# Side chains at the interface of a minibinder and an ArnR1-like protein

A methionine near the target's N-terminus offers a binder two things: a flexible, nonpolar side chain to pack against and a backbone open to hydrogen bonding. It belongs to an ArnR1-like winged helix-turn-helix domain-containing protein from Methanotrichaceae.

The target sequence, which may be one domain of the protein: MMEELIGFVMGNKHRIKVLEIIESKGPQPAEKIAKFGRLTATVVGRALEEVAGKGLLREKGGVWEFTDLGVELSKELKKRA

The starting minibinder, 67 residues long: DKIFEALRKIGYSDKEARRILRYLKKNGIKEDKSLLQFLEFLAKAKKKFSPEEILLNYKLYKRFVSQ

Folding the sequences together gives this model.
């Protein structure tokens, strides 16, 4: 449910941060996300797994990108802004 | 006060909500439409957060929606 997904993301700074980086810079490998976010590989890996586990991101060809559901979440956050 | 009500909806007591708002004000956060929208989104998590968590998550939220 979109409601639950919004709460899941907004309640964790690392989840918000990985999504913000991909939104801003497009699809990125985890190593670049860690660099841009000033996060360790472990923290980034955990956040990416959690967000992908909710279907918001996927790894494809070595980079992390939004799924269609992830794009929908991004639009919902911005629509009310 | 819609922002105060949003904090109550998350589950904060009167005293807790006032402490959070003082903390946010101390850190330069205005009580505006953006903060209200963020708190309405945060309420969907159905749990409490520390004032520090609220501040950090709000700043990241604002960066996200400004893209």
């Amino acid at each position: 449910m979109m409601e639950e997904l919004i709460g899941f993301v907004m309640g964790n700074k690392h989840r918000i941060k990985v999504l913000e980086i991909i939104e801003s810079k497009g699809p990125q490998p985890a190593e670049k996300i860690a660099k841009f976010g000033r996060l360790t590989a472990t923290v980034v890996g955990r956040a990416l797994e959690e967000v992908a586990g909710k279907g918001l991101l996927r790894e494809k060809g070595g980079v992390w990108e939004f799924t269609d559901l992830g794009v929908e979440l991004s639009k919902e956050l911005k629509k009310r802004a | 006060d819609k922002i105060f009500e949003a904090l109550r909806k998350i589950g904060y007591s009167d005293k807790e909500a006032r402490r959070i708002l003082r903390y946010l004000k101390k850190n330069g956060i205005k009580e505006d439409k953006s903060l209200l929208q963020f708190l309405e989104f945060l309420a969907k998590a159905k749990k409490k957060f520390s004032p520090e968590e609220i501040l950090l998550n709000y700043k990241l939220y604002k960066r996200f929606v400004s893209q």

All structures and binding effects here are model predictions, and experiments might show something different.

That methionine is target M10, and binder residues F38, F41, L42, N57 and Y61 all meet it at the start. The binder's third helix also reaches target E3, I6, G7, L77 and R80, and the following loop passes target G11. Its fourth helix runs along target K13, I16 and E20 toward L77. Each trial applies one or two swaps to the working design, the best variant so far, and is judged against it.

## Trial 1: F64→R

The F64→R variant's predicted grip on the target is far looser than before. In the binder's fourth helix, F64 lies against target L19, E20, E23, S74 and L77. The variant cannot be placed on the target with confidence, so its contacts are unknown, but a charged group probably suits the two leucines poorly. F64 stays.

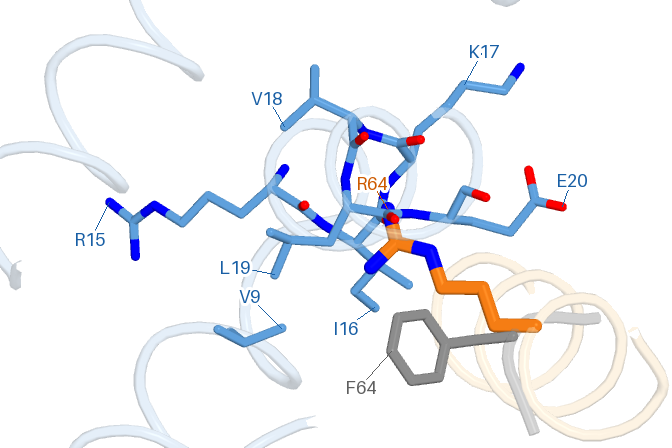
F64→R, with the variant laid onto the earlier design's pose, shows the old side chain in gray, the new one in orange and target residues including I16, L19 and E20 in blue. These views use one predicted model apiece and draw its polar contacts as dashes; some don't hold up in repeat predictions, and the text doesn't count them.

## Trial 2: Q37→F and L42→V

For Q37→F with L42→V, the prediction in a word is worse. Both sit in the third helix. F37 rests on target R80 as the glutamine does, but the shorter V42 loses target M10. Binder N57 also loses its hydrogen bond to the M10 backbone, while binder K47 gains one to the backbone of target G11. A poorer fit around the methionine may be responsible, though neither swap is tested alone. Both are dropped.

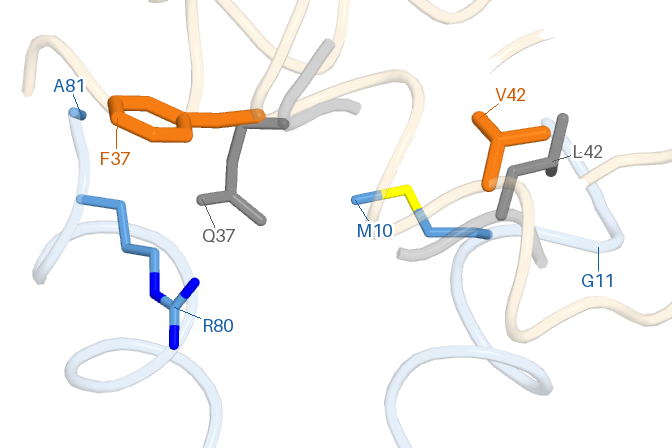
Q37→F and L42→V are shown with target M10, G11, R80 and A81.

## Trial 3: F49→L

F49→L leaves the design a stronger predicted binder. This loop position covers target G11 with either side chain. Elsewhere, binder K47 now touches G11 and binder Y61 reaches target L77, while binder K44 leaves target I6. Glycine exposes bare backbone, and the smaller leucine may let the loop settle against it more easily. L49 enters the working design.

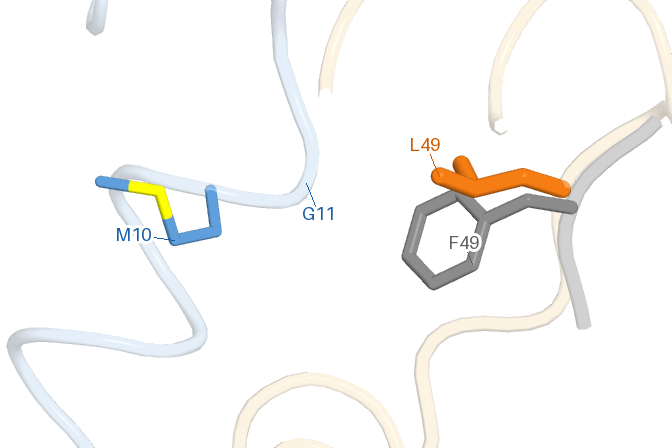
F49→L is shown beside target M10 and G11.

## Trial 4: K47→Q and L56→E

With K47→Q and L56→E, the modelled grip is tighter. Q47 keeps the loop's contact with target G11. In the fourth helix, E56 lies against target K13 as the leucine does and adds a salt bridge to it. Binder F41 gains target E3, and binder Q67 loses a hydrogen bond to target E20. The new charge pair is a plausible cause, but the two swaps' effects cannot be separated. Both are carried forward.

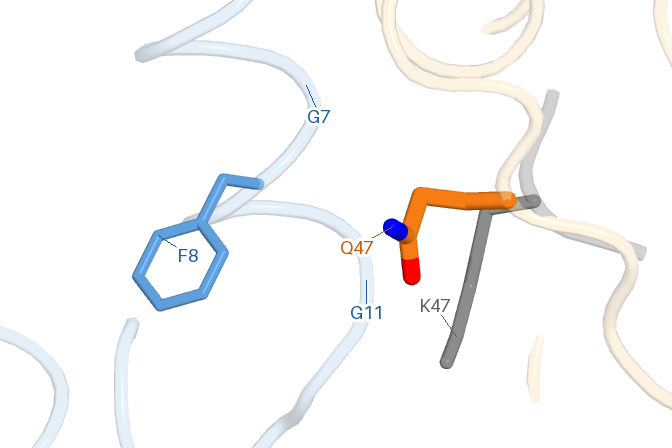
K47→Q is shown with target G7, F8 and G11.

## Trial 5: F64→R

Applied to the updated working design, F64→R is predicted to be, in a word, worse. The arginine forms a salt bridge with target E23 and still touches L77, but gives up the ring's contacts with target L19, E20 and S74. Binder F41 and R63 also lose packing against target L77 and E20, respectively. The salt bridge apparently cannot repay the lost nonpolar contact, and F64 remains.

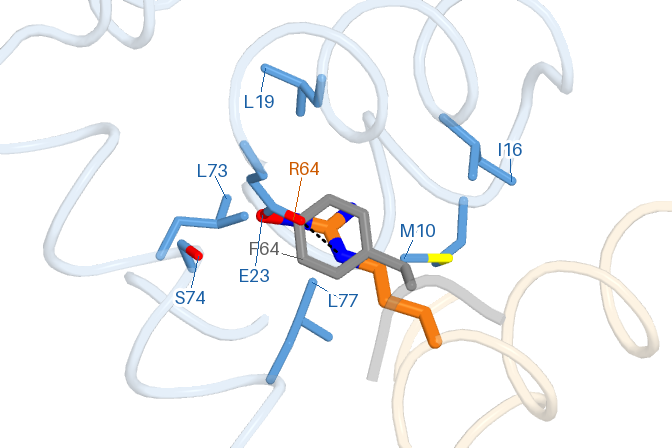
F64→R is shown among target residues including L19, E23, S74 and L77.

## Trial 6: N57→Y

N57→Y yields a binder that is computed to be weaker. From the fourth helix, N57 hydrogen-bonds to the backbone of target M10 and touches target K13 and I16. Tyrosine keeps the latter two and adds target N12, but bonds to the K13 backbone instead. Third-helix contacts shift too, with binder F41 leaving target E3 and R80 for M10. The bulky ring may disturb a fit that suits a short amide, and N57 is retained.

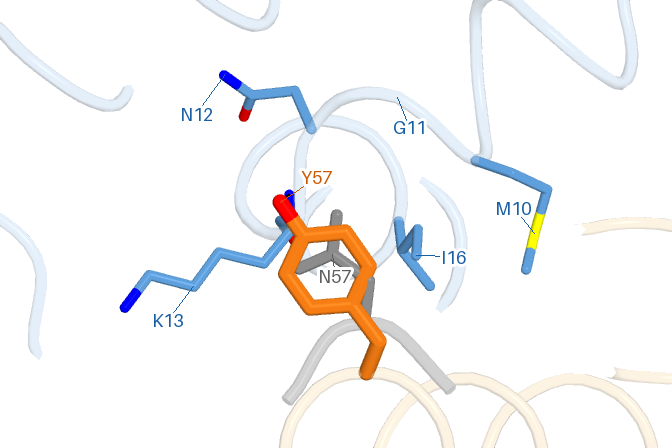
N57→Y is shown with target M10, G11, N12, K13 and I16.

## Trial 7: L60→F

The L60→F variant is expected to hold the target more loosely. Both side chains reach from the fourth helix to target K13, I16 and K17, where the lysines' hydrocarbon stems extend the nonpolar surface. With the ring present, binder N57 loses target I16, and binder R63 comes near the like charge of target K17. Despite some new contacts, phenylalanine may crowd its neighbours. The working design keeps L60.

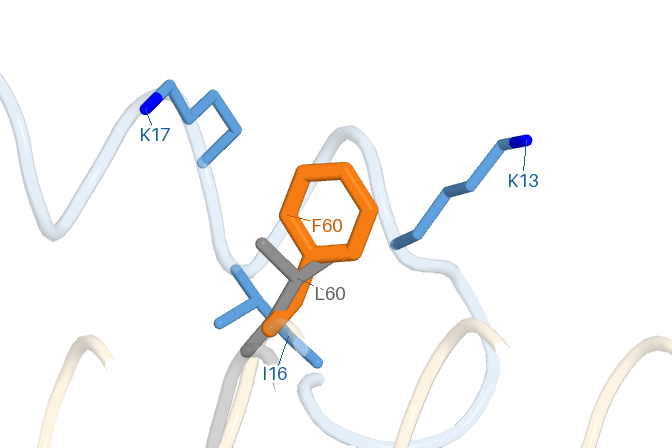
L60→F is shown against target K13, I16 and K17.

## Trial 8: Q47→I and Y61→F

One word sums up the prediction for Q47→I with Y61→F: worse. In the loop, I47 adds target G7 to the existing G11 contact. In the fourth helix, F61 meets target M10 and L77 just as tyrosine does. Binder F41 loses target E3, and binder R63 loses packing on target E20. Both swaps remove a polar group, but the contacts do not reveal which matters. Neither is kept.

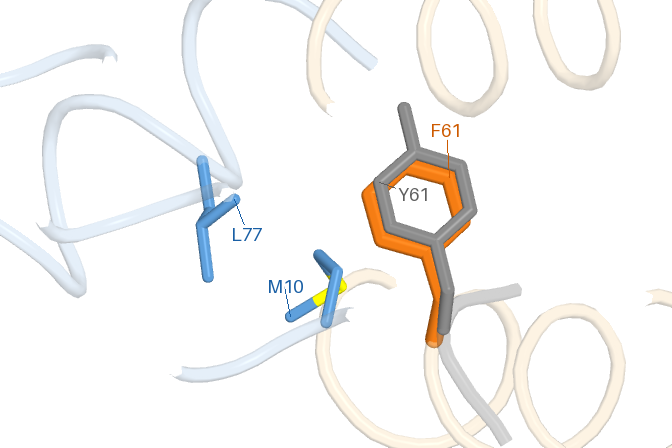
Y61→F is shown with target M10 and L77.

## Trial 9: K44→A

K44→A makes for a stronger binder in the model. The lysine, in the third helix, touches target E3 and forms a salt bridge with it. Alanine keeps the contact without the bridge, and neighbouring binder A45 gains target E4. Exposed salt bridges often contribute little because water competes for both charges, and a small, helix-favouring residue may allow a closer approach. A44 joins the working design.

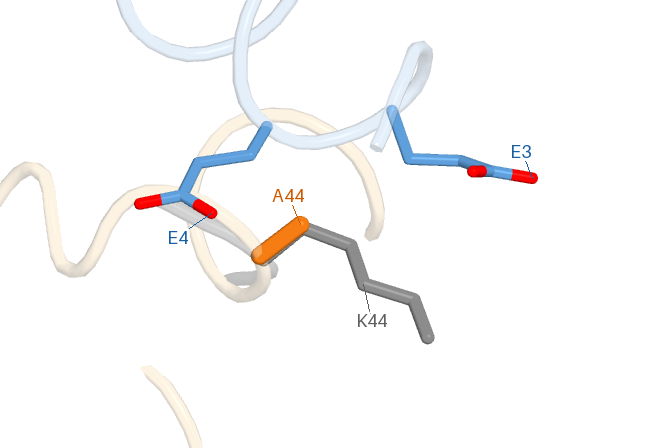
K44→A is shown beside target E3 and E4.

## Trial 10: V65→I

After V65→I, the predicted grip is scarcely tighter or looser than before. Near the end of the fourth helix, both branched, nonpolar side chains rest on target L77 and A81. The extra carbon finds no new partner, which may explain the similar result. The working design keeps V65.

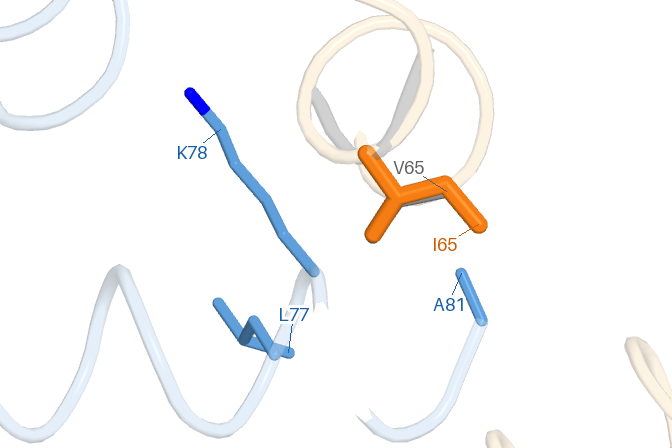
V65→I is shown with target L77, K78 and A81.

## Trial 11: Y61→L and R63→K

The computed verdict on Y61→L with R63→K is far worse. Both lie in the fourth helix. L61 still meets target M10 and L77, though with a smaller side chain, and K63 touches target E20 without arginine's salt bridge. Binder F41 also loses target L77, and binder A45 loses target E4. Thinner packing, the missing charge pair or both could account for the decline. The pair is discarded.

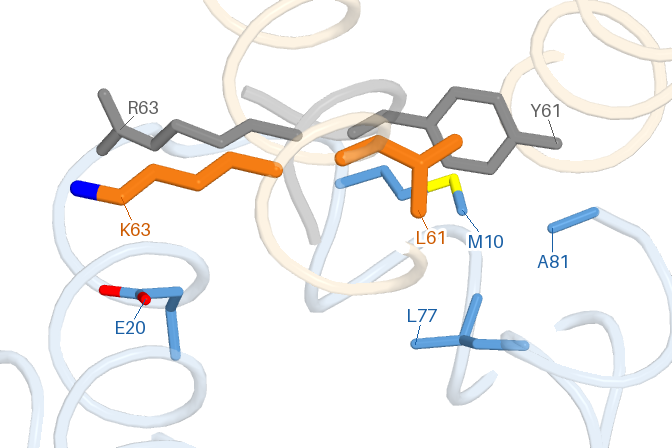
Y61→L and R63→K are shown with target M10, E20, L77 and A81.

## Trial 12: F64→N

F64→N leaves the design with weaker predicted binding. In the current working design, F64 contacts target L19, E20, E23, L77 and K78. Asparagine retains only E20, and binder F41 loses target L77 as well. A short, polar amide seems unable to cover this broad, partly nonpolar patch, so the swap is set aside.

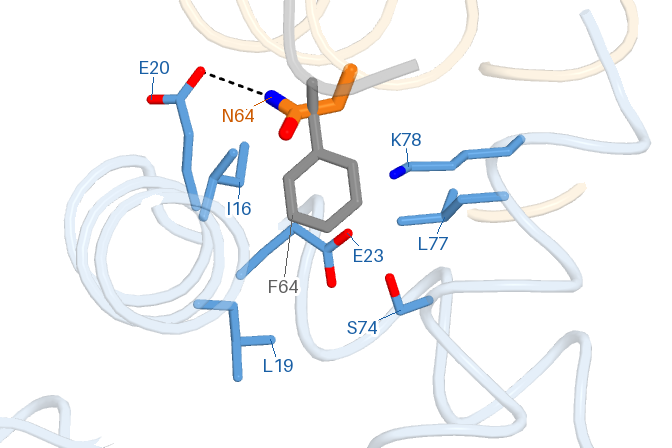
F64→N is shown among target residues including L19, E20, E23 and L77.

## Trial 13: F64→L

The F64→L variant's modelled grip is about as tight as before. Of the ring's target partners, leucine keeps E20 and L77, while binder Q67 gains a hydrogen bond to the backbone of target S24. Comparison with the similarly sized asparagine suggests that nonpolar bulk matters here more than an aromatic ring does. With no clear gain, F64 stays.

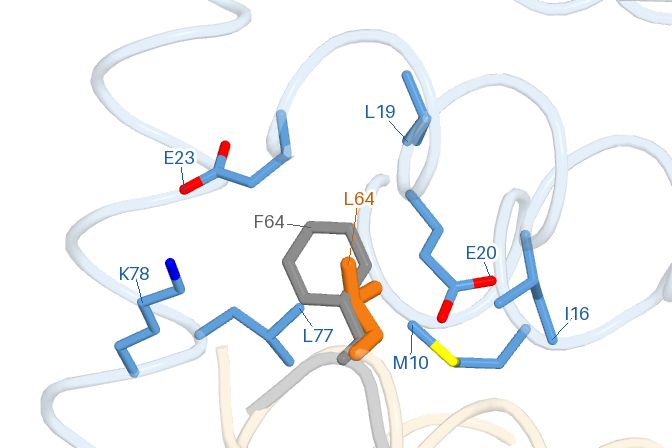
F64→L is shown with target residues including L19, E20, L77 and K78.

## Trial 14: F38→Y

In a word, F38→Y is predicted to be worse. This third-helix ring lies against target M10 in both versions, and tyrosine adds a hydrogen bond to the M10 backbone. The contacts alone do not explain the result, although stripping water from a hydroxyl can cost more than its new bond returns. F38 is retained.

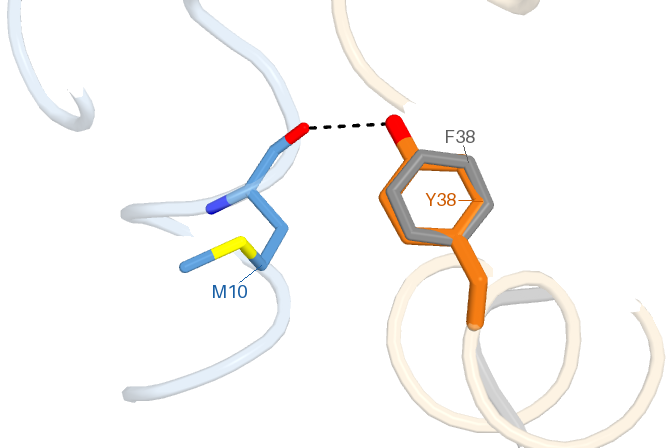
F38→Y is shown beside target M10.

## Trial 15: L60→P

L60→P produces a far weaker binder in the model. Proline keeps leucine's contacts with target I16 and K17 but loses K13, and binder Y61 comes away from target L77. Proline lacks the backbone NH needed for helical hydrogen bonding, so it probably strains the fourth helix, which carries much of the interface. L60 stays.

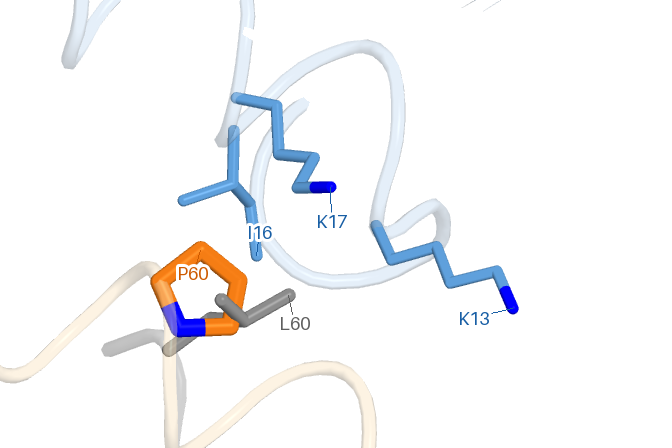
L60→P is shown with target K13, I16 and K17.

## Trial 16: E56→I and F64→H

With E56→I and F64→H, the expected grip is far looser. I56 still touches target K13 but cannot form the salt bridge. H64 touches target E20 and hydrogen-bonds to E23, while losing target L19, L77 and K78. The fourth helix thus gives up a charge pair and nonpolar packing together, and each swap's share of the loss is unknown. Neither is carried forward.

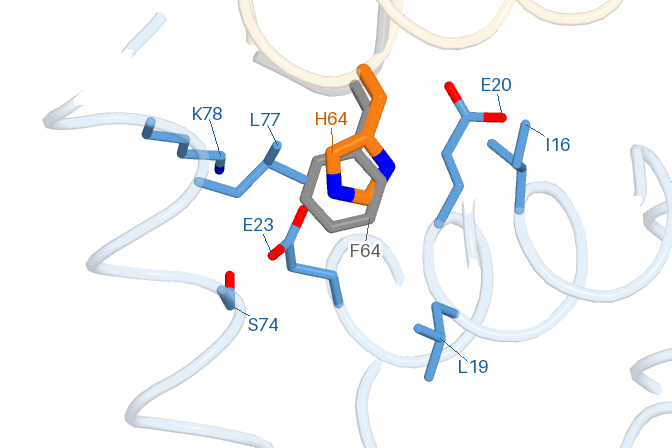
F64→H is shown among target residues including L19, E20, E23 and L77.

## Trial 17: Q67→R

The prediction for Q67→R is roughly neutral. The binder's terminal glutamine only grazes target E20, S24 and K78. Arginine lies against E20, forms a salt bridge with it and hydrogen-bonds to K78 through its own backbone. These additions may count for little because chain ends tend to be mobile and binder R63 already pairs with that glutamate. Q67 remains.

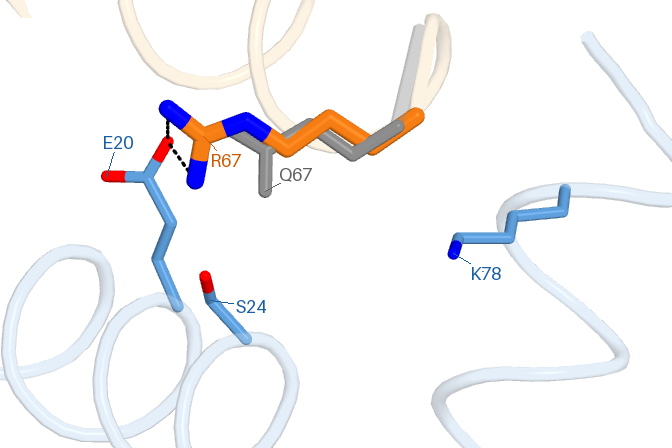
Q67→R is shown with target E20, S24 and K78.

## Trial 18: F64→A

F64→A leaves a binder that is predicted to be weaker. Where the ring spans target L19, E20, E23, L77 and K78, the methyl group merely brushes K78. Alanine is nonpolar and suits a helix, so the loss most likely reflects missing bulk. The working design keeps F64.

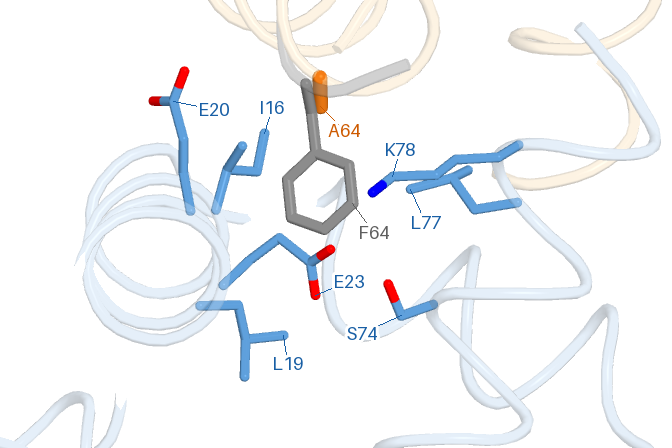
F64→A is shown with target residues including L19, E20, L77 and K78.

## The final design

The best design overall is the one from trial 9, carrying K44→A, K47→Q, F49→L and L56→E. It is predicted to bind far better than the starting design, and its interface is modelled with confidence.

Its sequence: DKIFEALRKIGYSDKEARRILRYLKKNGIKEDKSLLQFLEFLAAAKQKLSPEEILENYKLYKRFVSQ

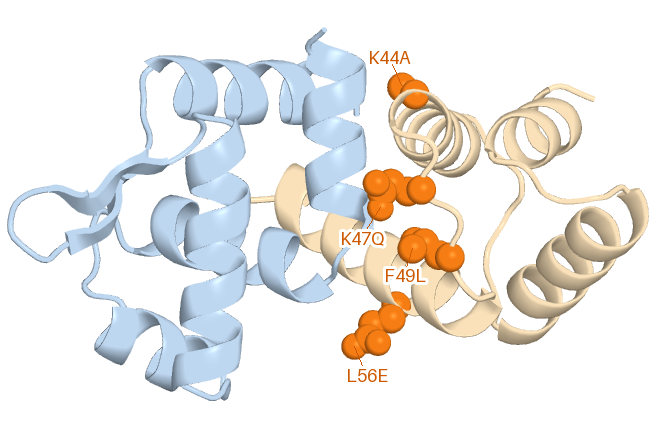
The whole final complex shows the target in pale blue and the binder in pale orange, with side chains that differ from the start as orange spheres.

## What this target wants from a binder

The predictions favor a nonpolar centre over target M10 and L77, supplied by binder F38, F41, L42, Y61, F64 and V65. Position 64 needs a sizeable hydrophobic side chain, either phenylalanine or leucine, and position 65 accepts valine or isoleucine. Alongside them, asparagine suits position 57, where it bonds to the target M10 backbone, and leucine suits position 60, against target K13, I16 and K17.

At the edges, the predictions favor alanine over lysine at binder position 44 and leucine over phenylalanine at 49. They also support Q47 in the loop and complementary charges on the fourth helix, with E56 facing target K13 and R63 facing target E20, although that evidence comes only from paired swaps.

The predictions weigh against small or polar residues and arginine at binder position 64, tyrosine at 38 or 57, and phenylalanine or especially proline at 60. An added hydrogen bond or salt bridge does not by itself improve predicted binding, and it appears to be a poor trade when it costs nonpolar packing.